# Side-chain chemistry of a minibinder interface with CheD

A protein surface built largely from strands and loops, with nonpolar side chains interspersed among polar and charged ones, poses a problem of compensation. A binder must cover the nonpolar parts while replacing the hydrogen bonds to water that any buried polar group gives up. Here that surface belongs to a probable chemoreceptor glutamine deamidase, CheD, from Campylobacterales, and the binder is a 94-residue minibinder.

Target sequence: MDKHIIISEEIYIADKPTEIVTMVGSSVAVTLYDRVLKIGGLLHFFEPEWNGIGIKNVRYGDVGVSKLIQLMLEKGSEKRNLIANIVGGATLGGFSIDTLPIGIRNVQMAKKILDREDIAIDIVEVGKEVGRYLSFKSDTGEITIRENRA

Starting binder sequence: EESFEKVIKKILQFLKDIFGLEDEDAELIYEKIVKAYQKLSEDKKKKVSKFAKAIYKKLKKKSKSEDYNIDIFEEMLLYAIYQLIRKEREEEED

Co-folded model of the target and the binder:
């Protein structure tokens, strides 16, 4: 089985069975798996929304989650056959102000878009003060998660 | 004077110790970062290497404090190094 490692903001949709690996902190990984076509993809994003400044890309959840869905549909998927997982969104100490921590806002954005698009959400492994190592198998939708346990 | 490659290996060893990152995955991450780094001009390599050393010093200092909440910074540190490499490559291709 092929392996693809994501370090930074990226969407990867496998053309053949692939283990997609990434690590998430306050960032979030969203996986989509098509249970009919047996294909899957993963988005790794870092911030909840693009504020109109700088380059519009998938590092922003509002851009990236929508793009992941669009790319799966372009591969022939139907939304009703897609199953999503959400992993990450850990809370960083010292980044808190008067607003929700960025990890929580990242998770909220992913849920918002998936719910709006009526895509089923299965595994939600989010929050806490831990980093996570994630392995996703594109052909089965199987996900493996390890948390940092000091 | 430590090389960039040695600094990245030290960061990855720390991630293996903390996250249980598999040896195979650590090697793939190392290859990806070093390959991108080697495409830089010597001036850009020095800039990226200095940045990576600063990140590793911060990581090492935090681990000595027995702060169990260091995992989030380690993930962001590798991301920051890789993003700097990509940014410097884009400036060279101008």

However plausible they seem, all structures and binding effects described here are computed, not measured. The starting design has no reliably predicted position on the target. Each variant is made from the running best and compared with it, and every mutation is in the binder.

## 1. Asp71 to Ser

Asp71 to Ser, when placed in the running best, leaves predicted binding about where it was. The mutation removes a negative charge from a loop, but neither design settles into a credible complex, so there are no contacts to compare. The starting design remains the running best.

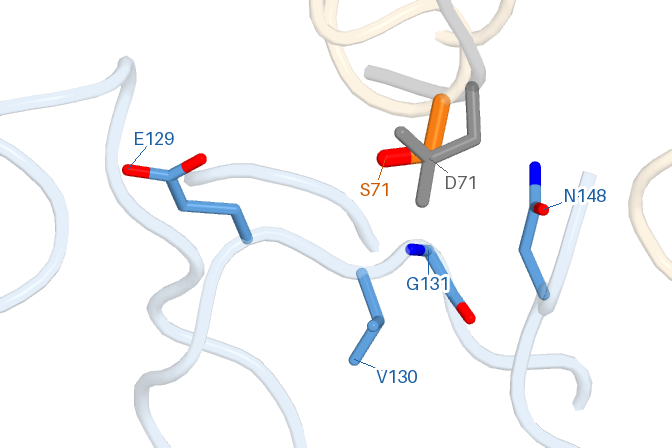
Asp71 to Ser near the target's Glu129, Val130, Gly131 and Asn148, with the old side chain gray, the new one orange and target residues blue, as in all close-ups. Here and below, any dashes link polar atoms that lie close in one sampled model; the discussion ignores those that don't recur across predictions.

## 2. Phe73 to Arg

There is reason to expect that Phe73 to Arg makes binding much stronger. A well-defined complex now appears. From its loop, Arg73 forms a salt bridge with the target's Glu47, hydrogen bonds to Ser26 and the Phe46 backbone, and lies against Ile102. Arginine offers a long stem ending in a charged group with several hydrogen-bond donors, and it plausibly fixes the binder at a polar patch that a phenyl ring cannot satisfy. The mutation is carried forward.

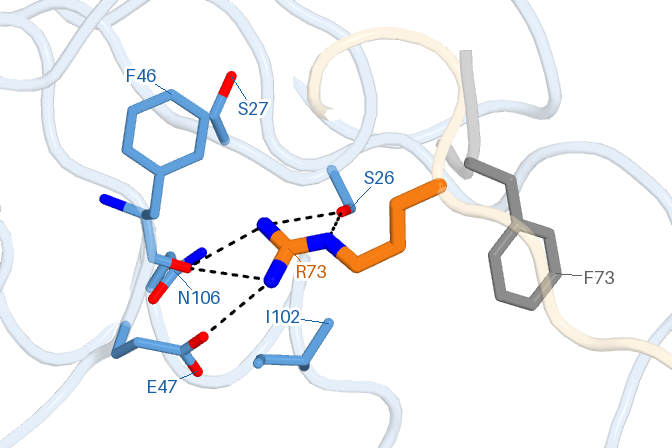
Phe73 to Arg beside the target's Ser26, Phe46, Glu47 and Ile102, with the old binder laid onto the new pose.

## 3. Tyr68 to Pro and Tyr79 to Asp

Upon mutation of Tyr68 to Pro and Tyr79 to Asp, the complex is predicted to form more readily. Loop position 68 makes no lasting target contact with either residue. In helix 4, Tyr79 lies against the target's Ser8, Glu9 and Phe46 and hydrogen bonds to Glu9 and Arg59. Asp79 still touches Ser8 and Phe46, but hydrogen bonds to Ser8 and forms a salt bridge with Arg59. The binder's Lys32 also gains contact with the target's Ile7.

The new charge pair may outweigh repulsion from the target's nearby Glu9, and proline may stiffen the loop, but the variant cannot separate these effects. Both mutations are retained.

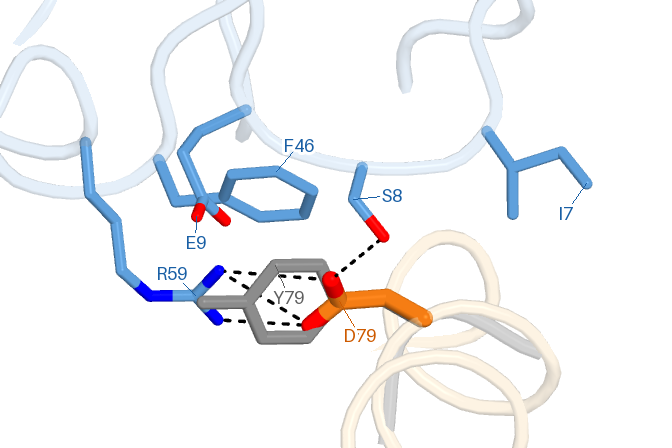
Tyr79 to Asp among the target's Ser8, Glu9, Phe46 and Arg59.

## 4. Asp25 to Met

Under Asp25 to Met, the modelled interface becomes weaker. Asp25, in helix 2, pairs with the target's Lys3 and hydrogen bonds to Tyr133. Methionine touches the target's Val21 and Tyr133 but supplies neither polar bond, and the binder's Phe19 loses contact with the target's Met23, Val24 and Gly25. Nonpolar contact seems a poor exchange for the carboxylate, and Asp25 stays.

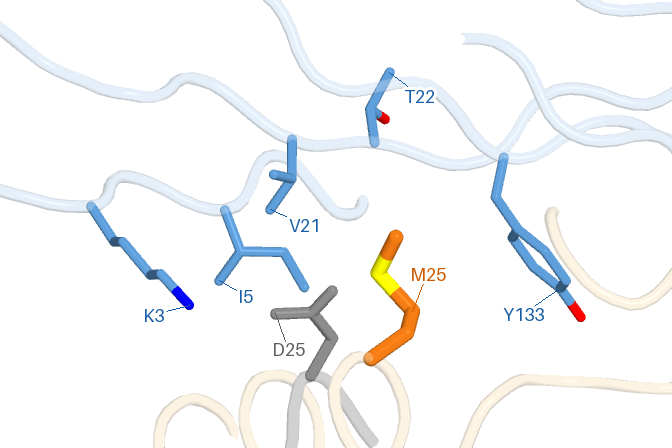
Asp25 to Met near the target's Lys3, Val21 and Tyr133.

## 5. Leu28 to Phe

If the binder takes on Leu28 to Phe, its predicted engagement with the target is impaired. Either residue, projecting from helix 2, rests on the target's Ile5, so the ring finds no additional partner. The binder's Phe19 meanwhile parts from the target's Gly25, which suggests that the extra bulk disturbs the fit elsewhere. Leu28 is kept.

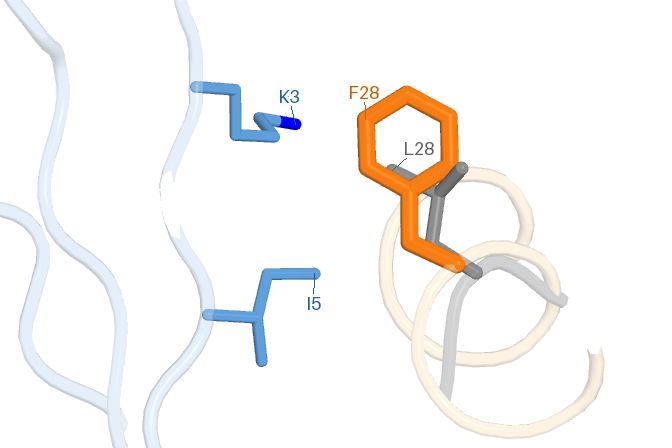
Leu28 to Phe beside the target's Lys3 and Ile5.

## 6. Arg73 to Phe and Glu75 to Asp

The variant combining Arg73 to Phe with Glu75 to Asp is set aside, as it is predicted to bind worse. Phe73 touches the target's Leu92 and gives up all of the arginine's polar bonds. Glu75, in helix 4, lies across the target's Gly25, Ser27 and Phe46 and hydrogen bonds to the Ser26 side chain and the backbone of Ser26 and Ser27. The shorter Asp75 bonds instead to the target's Gly25 backbone and Ser27, losing Ser26 and Phe46. Both mutations alter binding to the same pair of target loops, so either could contribute.

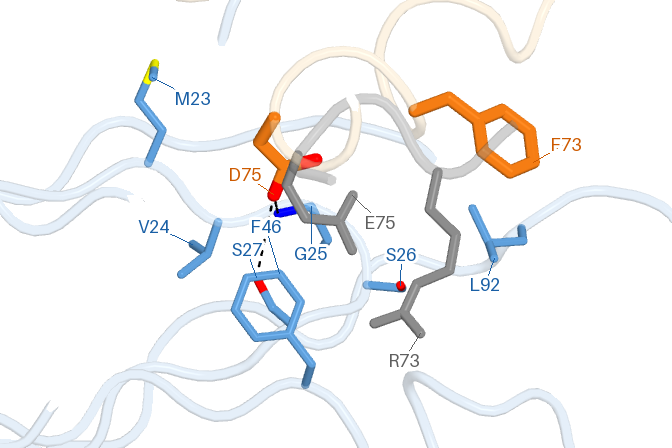
Glu75 to Asp and Arg73 to Phe near the target's Gly25, Ser26, Ser27, Phe46 and Leu92.

## 7. Arg73 to Ala

Arg73 to Ala, when placed in the running best, shifts predicted binding unfavorably. Alanine only grazes the target's Leu92, leaving Ser26, Phe46, Glu47 and Ile102 without their arginine partner. The binder's Phe19 also loses its backbone hydrogen bond to the target's Tyr133. Since a small side chain also fares worse than arginine, the earlier gain probably reflects arginine's own interactions and not simply removal of a ring. Arg73 remains.

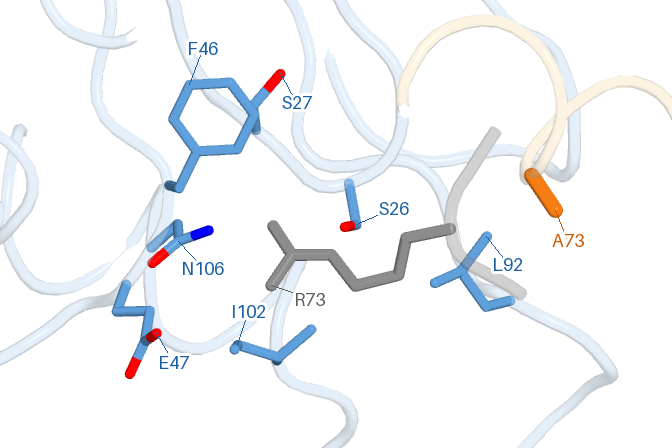
Arg73 to Ala near the target's Ser26, Phe46, Glu47, Leu92 and Ile102.

## 8. Leu21 to Asp

There is reason to expect that Leu21 to Asp makes binding weaker. Leu21 lies in the loop between helices 1 and 2, against the target's Met23 and Tyr133, whereas aspartate makes no persistent contact. A carboxylate is costly to bury against such side chains and probably stays in water. A new salt bridge between the binder's Arg86 and the target's Glu9 does not make up the difference, and leucine is retained.

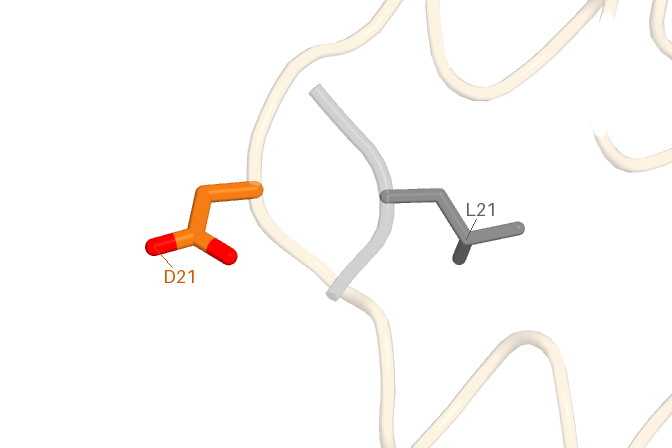
Leu21 to Asp, with the old binder laid onto the new pose and no target residue close enough to be drawn.

## 9. Leu78 to Phe

Upon mutation of Leu78 to Phe, the complex is expected to form less readily. Leu78, in helix 4, only brushes the target's Ile7 and Met23, and phenylalanine brushes Ile7 alone. Elsewhere, the binder's Phe19 loses the target's Gly25 and its backbone bond to Tyr133, while the binder's Lys32 leaves the target's Ile7. The larger residue may disturb how the helices sit together. The mutation is not adopted.

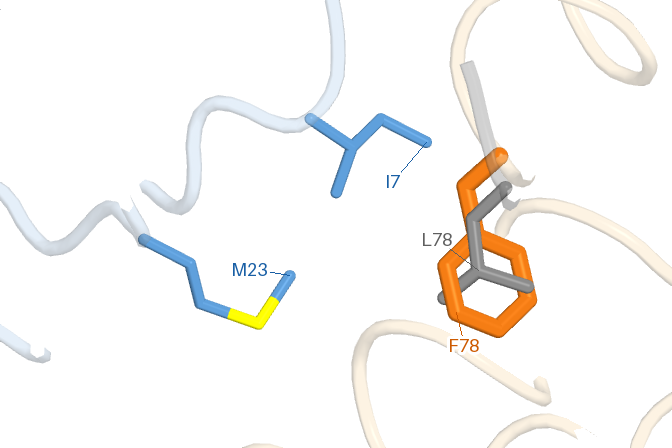
Leu78 to Phe near the target's Ile7 and Met23.

## 10. Ile18 to Glu

Under Ile18 to Glu, the predicted interface becomes far weaker. Ile18, in helix 1, has only glancing contact with the target's Gly131 and Asn148, and Glu18 makes a backbone hydrogen bond with Asn148. These direct contacts hardly explain so large an effect. The binder's neighboring Phe19 does lose its backbone bond to the target's Tyr133, so the isoleucine may help hold this segment in shape. Ile18 stays.

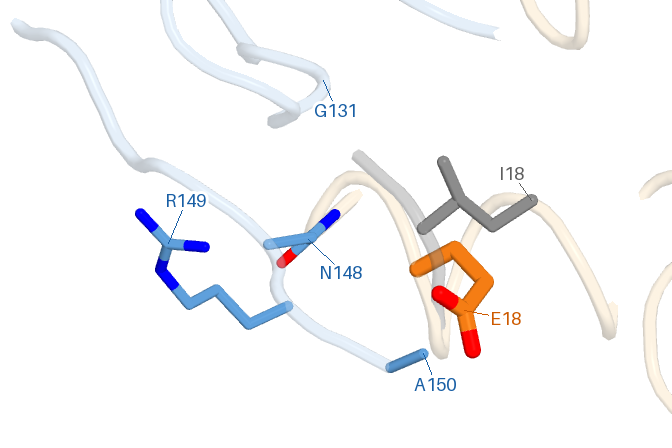
Ile18 to Glu near the target's Gly131 and Asn148.

## 11. Tyr82 to Gln

If the binder takes on Tyr82 to Gln, its engagement with the target will likely be impaired. Tyr82, in helix 4, rests on the target's Ile7. Glutamine keeps that contact and adds a hydrogen bond to Ser8, but the binder's Lys32 loses Ile7 and its Phe19 loses the target's Gly25. A broad ring probably covers the isoleucine better than a flexible amide does, and an exposed hydrogen bond may be worth little. Tyr82 is kept.

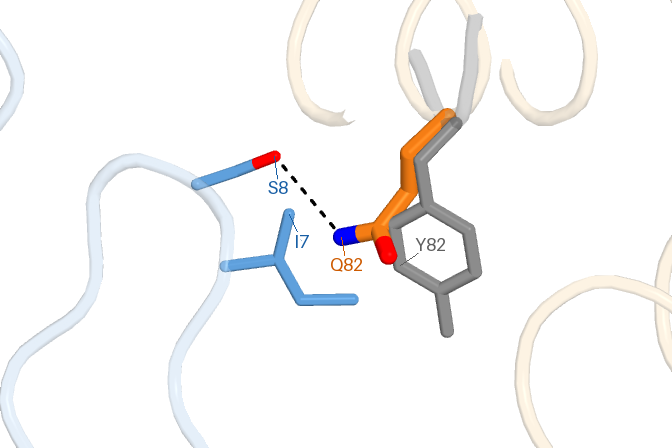
Tyr82 to Gln beside the target's Ile7 and Ser8.

## 12. Pro68 to Leu

The Pro68 to Leu variant is dropped, with poorer predicted binding. Neither residue holds a contact with the target, so the effect appears indirect. The binder's Ile72 gains contact with the target's Ala90 and Leu92, while its Glu75 exchanges hydrogen bonds to the target's Ser26 for one to Ser27. Proline restricts the backbone and may thereby position the loop leading into helix 4.

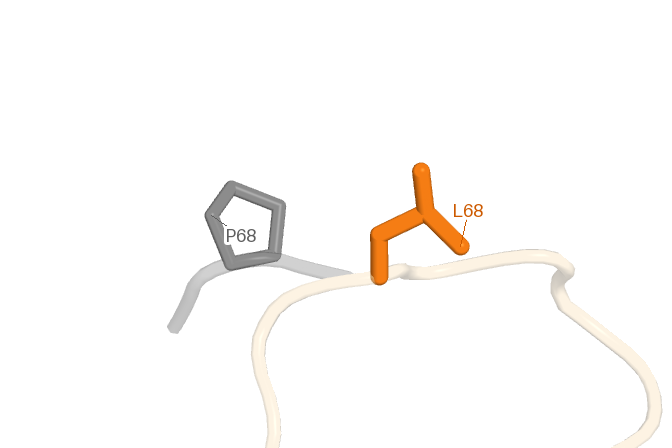
Pro68 to Leu, with the old binder laid onto the new pose and no target residue near enough to appear.

## 13. Ile29 to Trp

Ile29 to Trp, when placed in the running best, shifts predicted binding favorably. From helix 2, isoleucine reaches only the target's Ile5 and Ile7. Tryptophan keeps both and extends over the target's Val21, Thr22, Met23 and Tyr133. The indole appears to cover a broad, mostly nonpolar strand surface that the smaller residue leaves open. The target's Arg146 also switches its salt bridge from the binder's Glu22 to Asp25. Trp29 joins the running best.

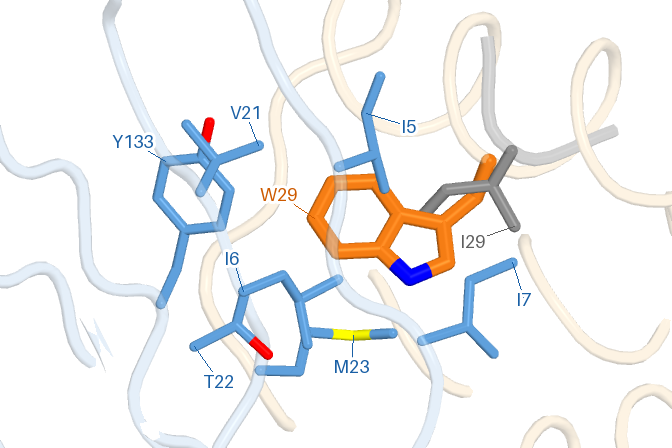
Ile29 to Trp against the target's Ile5, Ile7, Val21, Thr22, Met23 and Tyr133.

## 14. Asp71 to Leu

There is reason to expect that Asp71 to Leu makes binding weaker. Asp71 has no stable target partner, and leucine merely skims the target's Arg149. The binder's Glu75 loses its hydrogen bond to the target's Ser26 side chain. Aspartate may help organize the binder's loop, although the contacts do not establish this. The running best is unchanged.

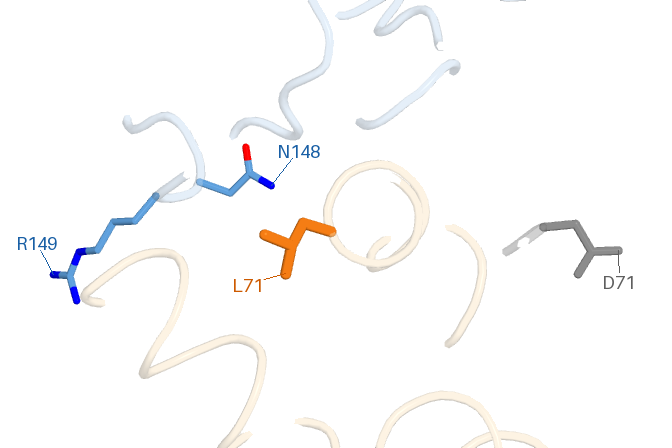
Asp71 to Leu near the target's Asn148 and Arg149, with the old binder laid onto the new pose.

## 15. Asp71 to Ser

Upon mutation of Asp71 to Ser, the complex is now predicted to form less readily. Neither residue engages the target consistently, and the lost contact between the binder's Glu22 and the target's Arg146 offers little explanation. The same mutation is neutral in the starting design, perhaps because there is no defined complex to disturb. With both a polar and a nonpolar replacement disfavored here, Asp71 remains.

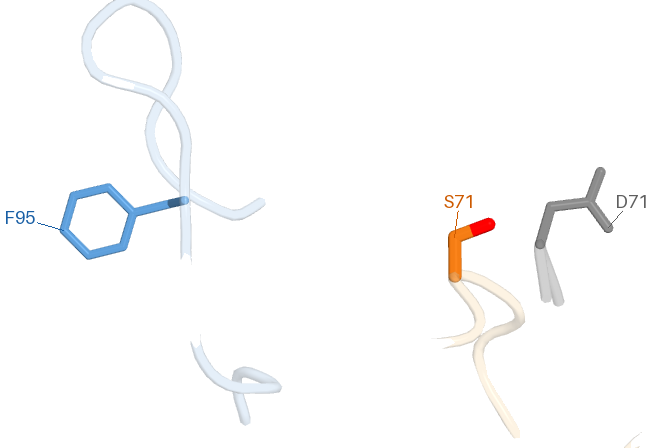
Asp71 to Ser, shown with the target's Phe95.

## 16. Asp79 to Leu

Under Asp79 to Leu, the computed interface becomes much weaker. Leucine still lies against the target's Ser8 and Phe46, but loses the hydrogen bond to Ser8 and the salt bridge with Arg59. The binder's Phe19 and Leu21 also shed contacts. Relief of the repulsion with the target's Glu9 does not compensate. Tyrosine and aspartate both offer the target's Arg59 a polar partner, and leucine's inability to do so is a likely cause. Asp79 is retained.

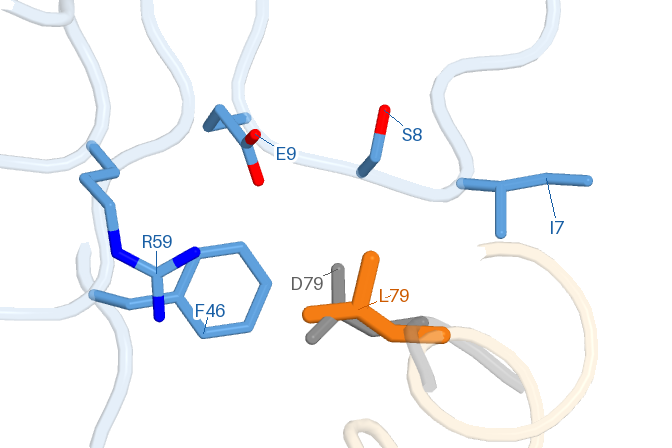
Asp79 to Leu among the target's Ser8, Glu9, Phe46 and Arg59.

## 17. Asp71 to Leu and Glu75 to Asp

If the binder takes on Asp71 to Leu and Glu75 to Asp, its engagement is predicted to be impaired. Leu71 makes no lasting contact. Asp75 again bonds to the target's Gly25 backbone and Ser27 while losing Ser26 and Phe46, and the binder's Arg73 releases the target's Phe46 backbone. Glutamate's extra reach seems useful, but Asp71 to Leu is unfavorable by itself, so the cost of shortening position 75 remains unresolved. Neither mutation is kept.

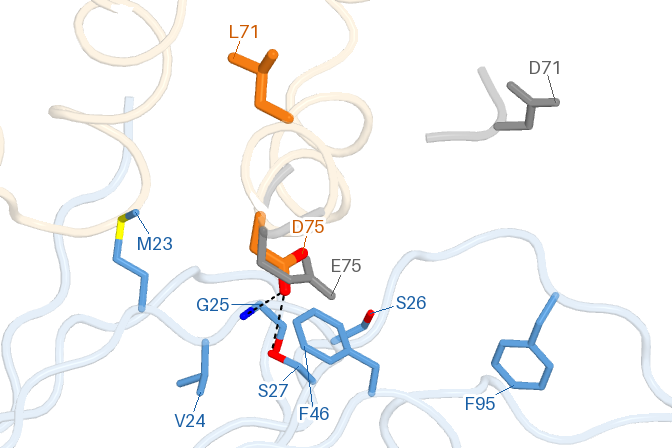
Glu75 to Asp and Asp71 to Leu, shown with the target's Gly25, Ser26, Ser27, Phe46 and Phe95.

## 18. Phe19 to Tyr and Leu28 to Phe

The variant combining Phe19 to Tyr with Leu28 to Phe is discarded, as it is predicted to bind far worse. In the running best, Phe19 of helix 1 nestles against the target's Met23, Val24, Gly25, Gly131 and Arg132 and forms a backbone hydrogen bond with Tyr133, while Leu28 rests on the target's Lys3 and Ile5. The variant has no dependable placement at all. Leu28 to Phe alone preserves a defined complex in an earlier background, which suggests that the added hydroxyl fits poorly, but Tyr19 is never tested separately.

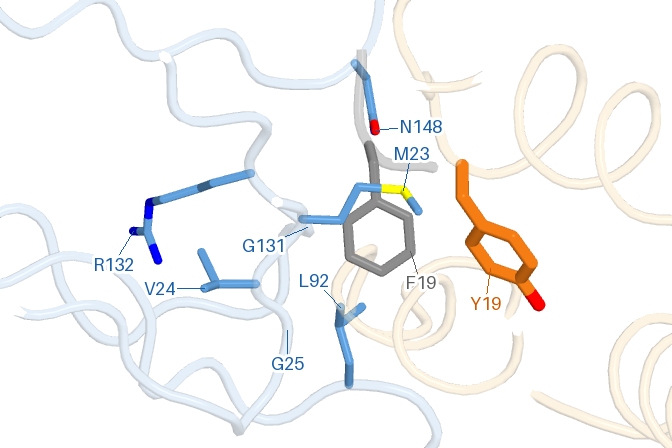
Phe19 to Tyr near the target's Met23, Val24, Gly25, Gly131 and Arg132, with the variant laid onto the earlier design's pose.

## The final design and the requirements of the site

The best design overall is variant 13, which carries Ile29 to Trp, Tyr68 to Pro, Phe73 to Arg and Tyr79 to Asp. It has a confidently modelled interface and is predicted to bind far better than the starting design.

Final binder sequence: EESFEKVIKKILQFLKDIFGLEDEDAELWYEKIVKAYQKLSEDKKKKVSKFAKAIYKKLKKKSKSEDPNIDIREEMLLDAIYQLIRKEREEEED

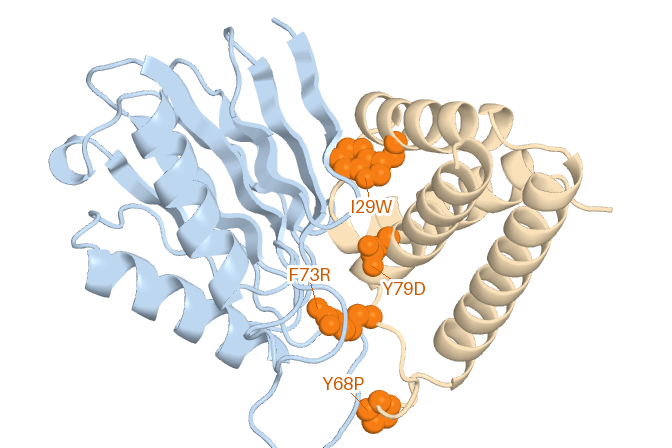
The whole final complex, with the target pale blue, the binder pale orange and the side chains that differ from the start as orange spheres.

The predictions favor nonpolar coverage of the target's strands around Ile5, Ile7, Met23 and Tyr133. The binder supplies it with a broad aromatic residue at 29, leucines at 21 and 28, tyrosine at 82, and a phenylalanine at 19 whose backbone also bonds to the target.

Around this patch, they favor matched charges. The binder's Arg73 meets the target's Glu47, its Asp79 meets the target's Arg59, and its Asp25 meets the target's Lys3 and Arg146. Glu75 in the binder reaches the target's Ser26 and Ser27, although its advantage over aspartate is less certain.

The predictions disfavor nonpolar replacements at binder positions 25, 73 and 79, acidic residues at 18 and 21, and phenylalanine at 28 or 78. They also favor keeping the binder's Ile18, Pro68 and Asp71, which touch the target little or not at all but may hold the contacting residues in place.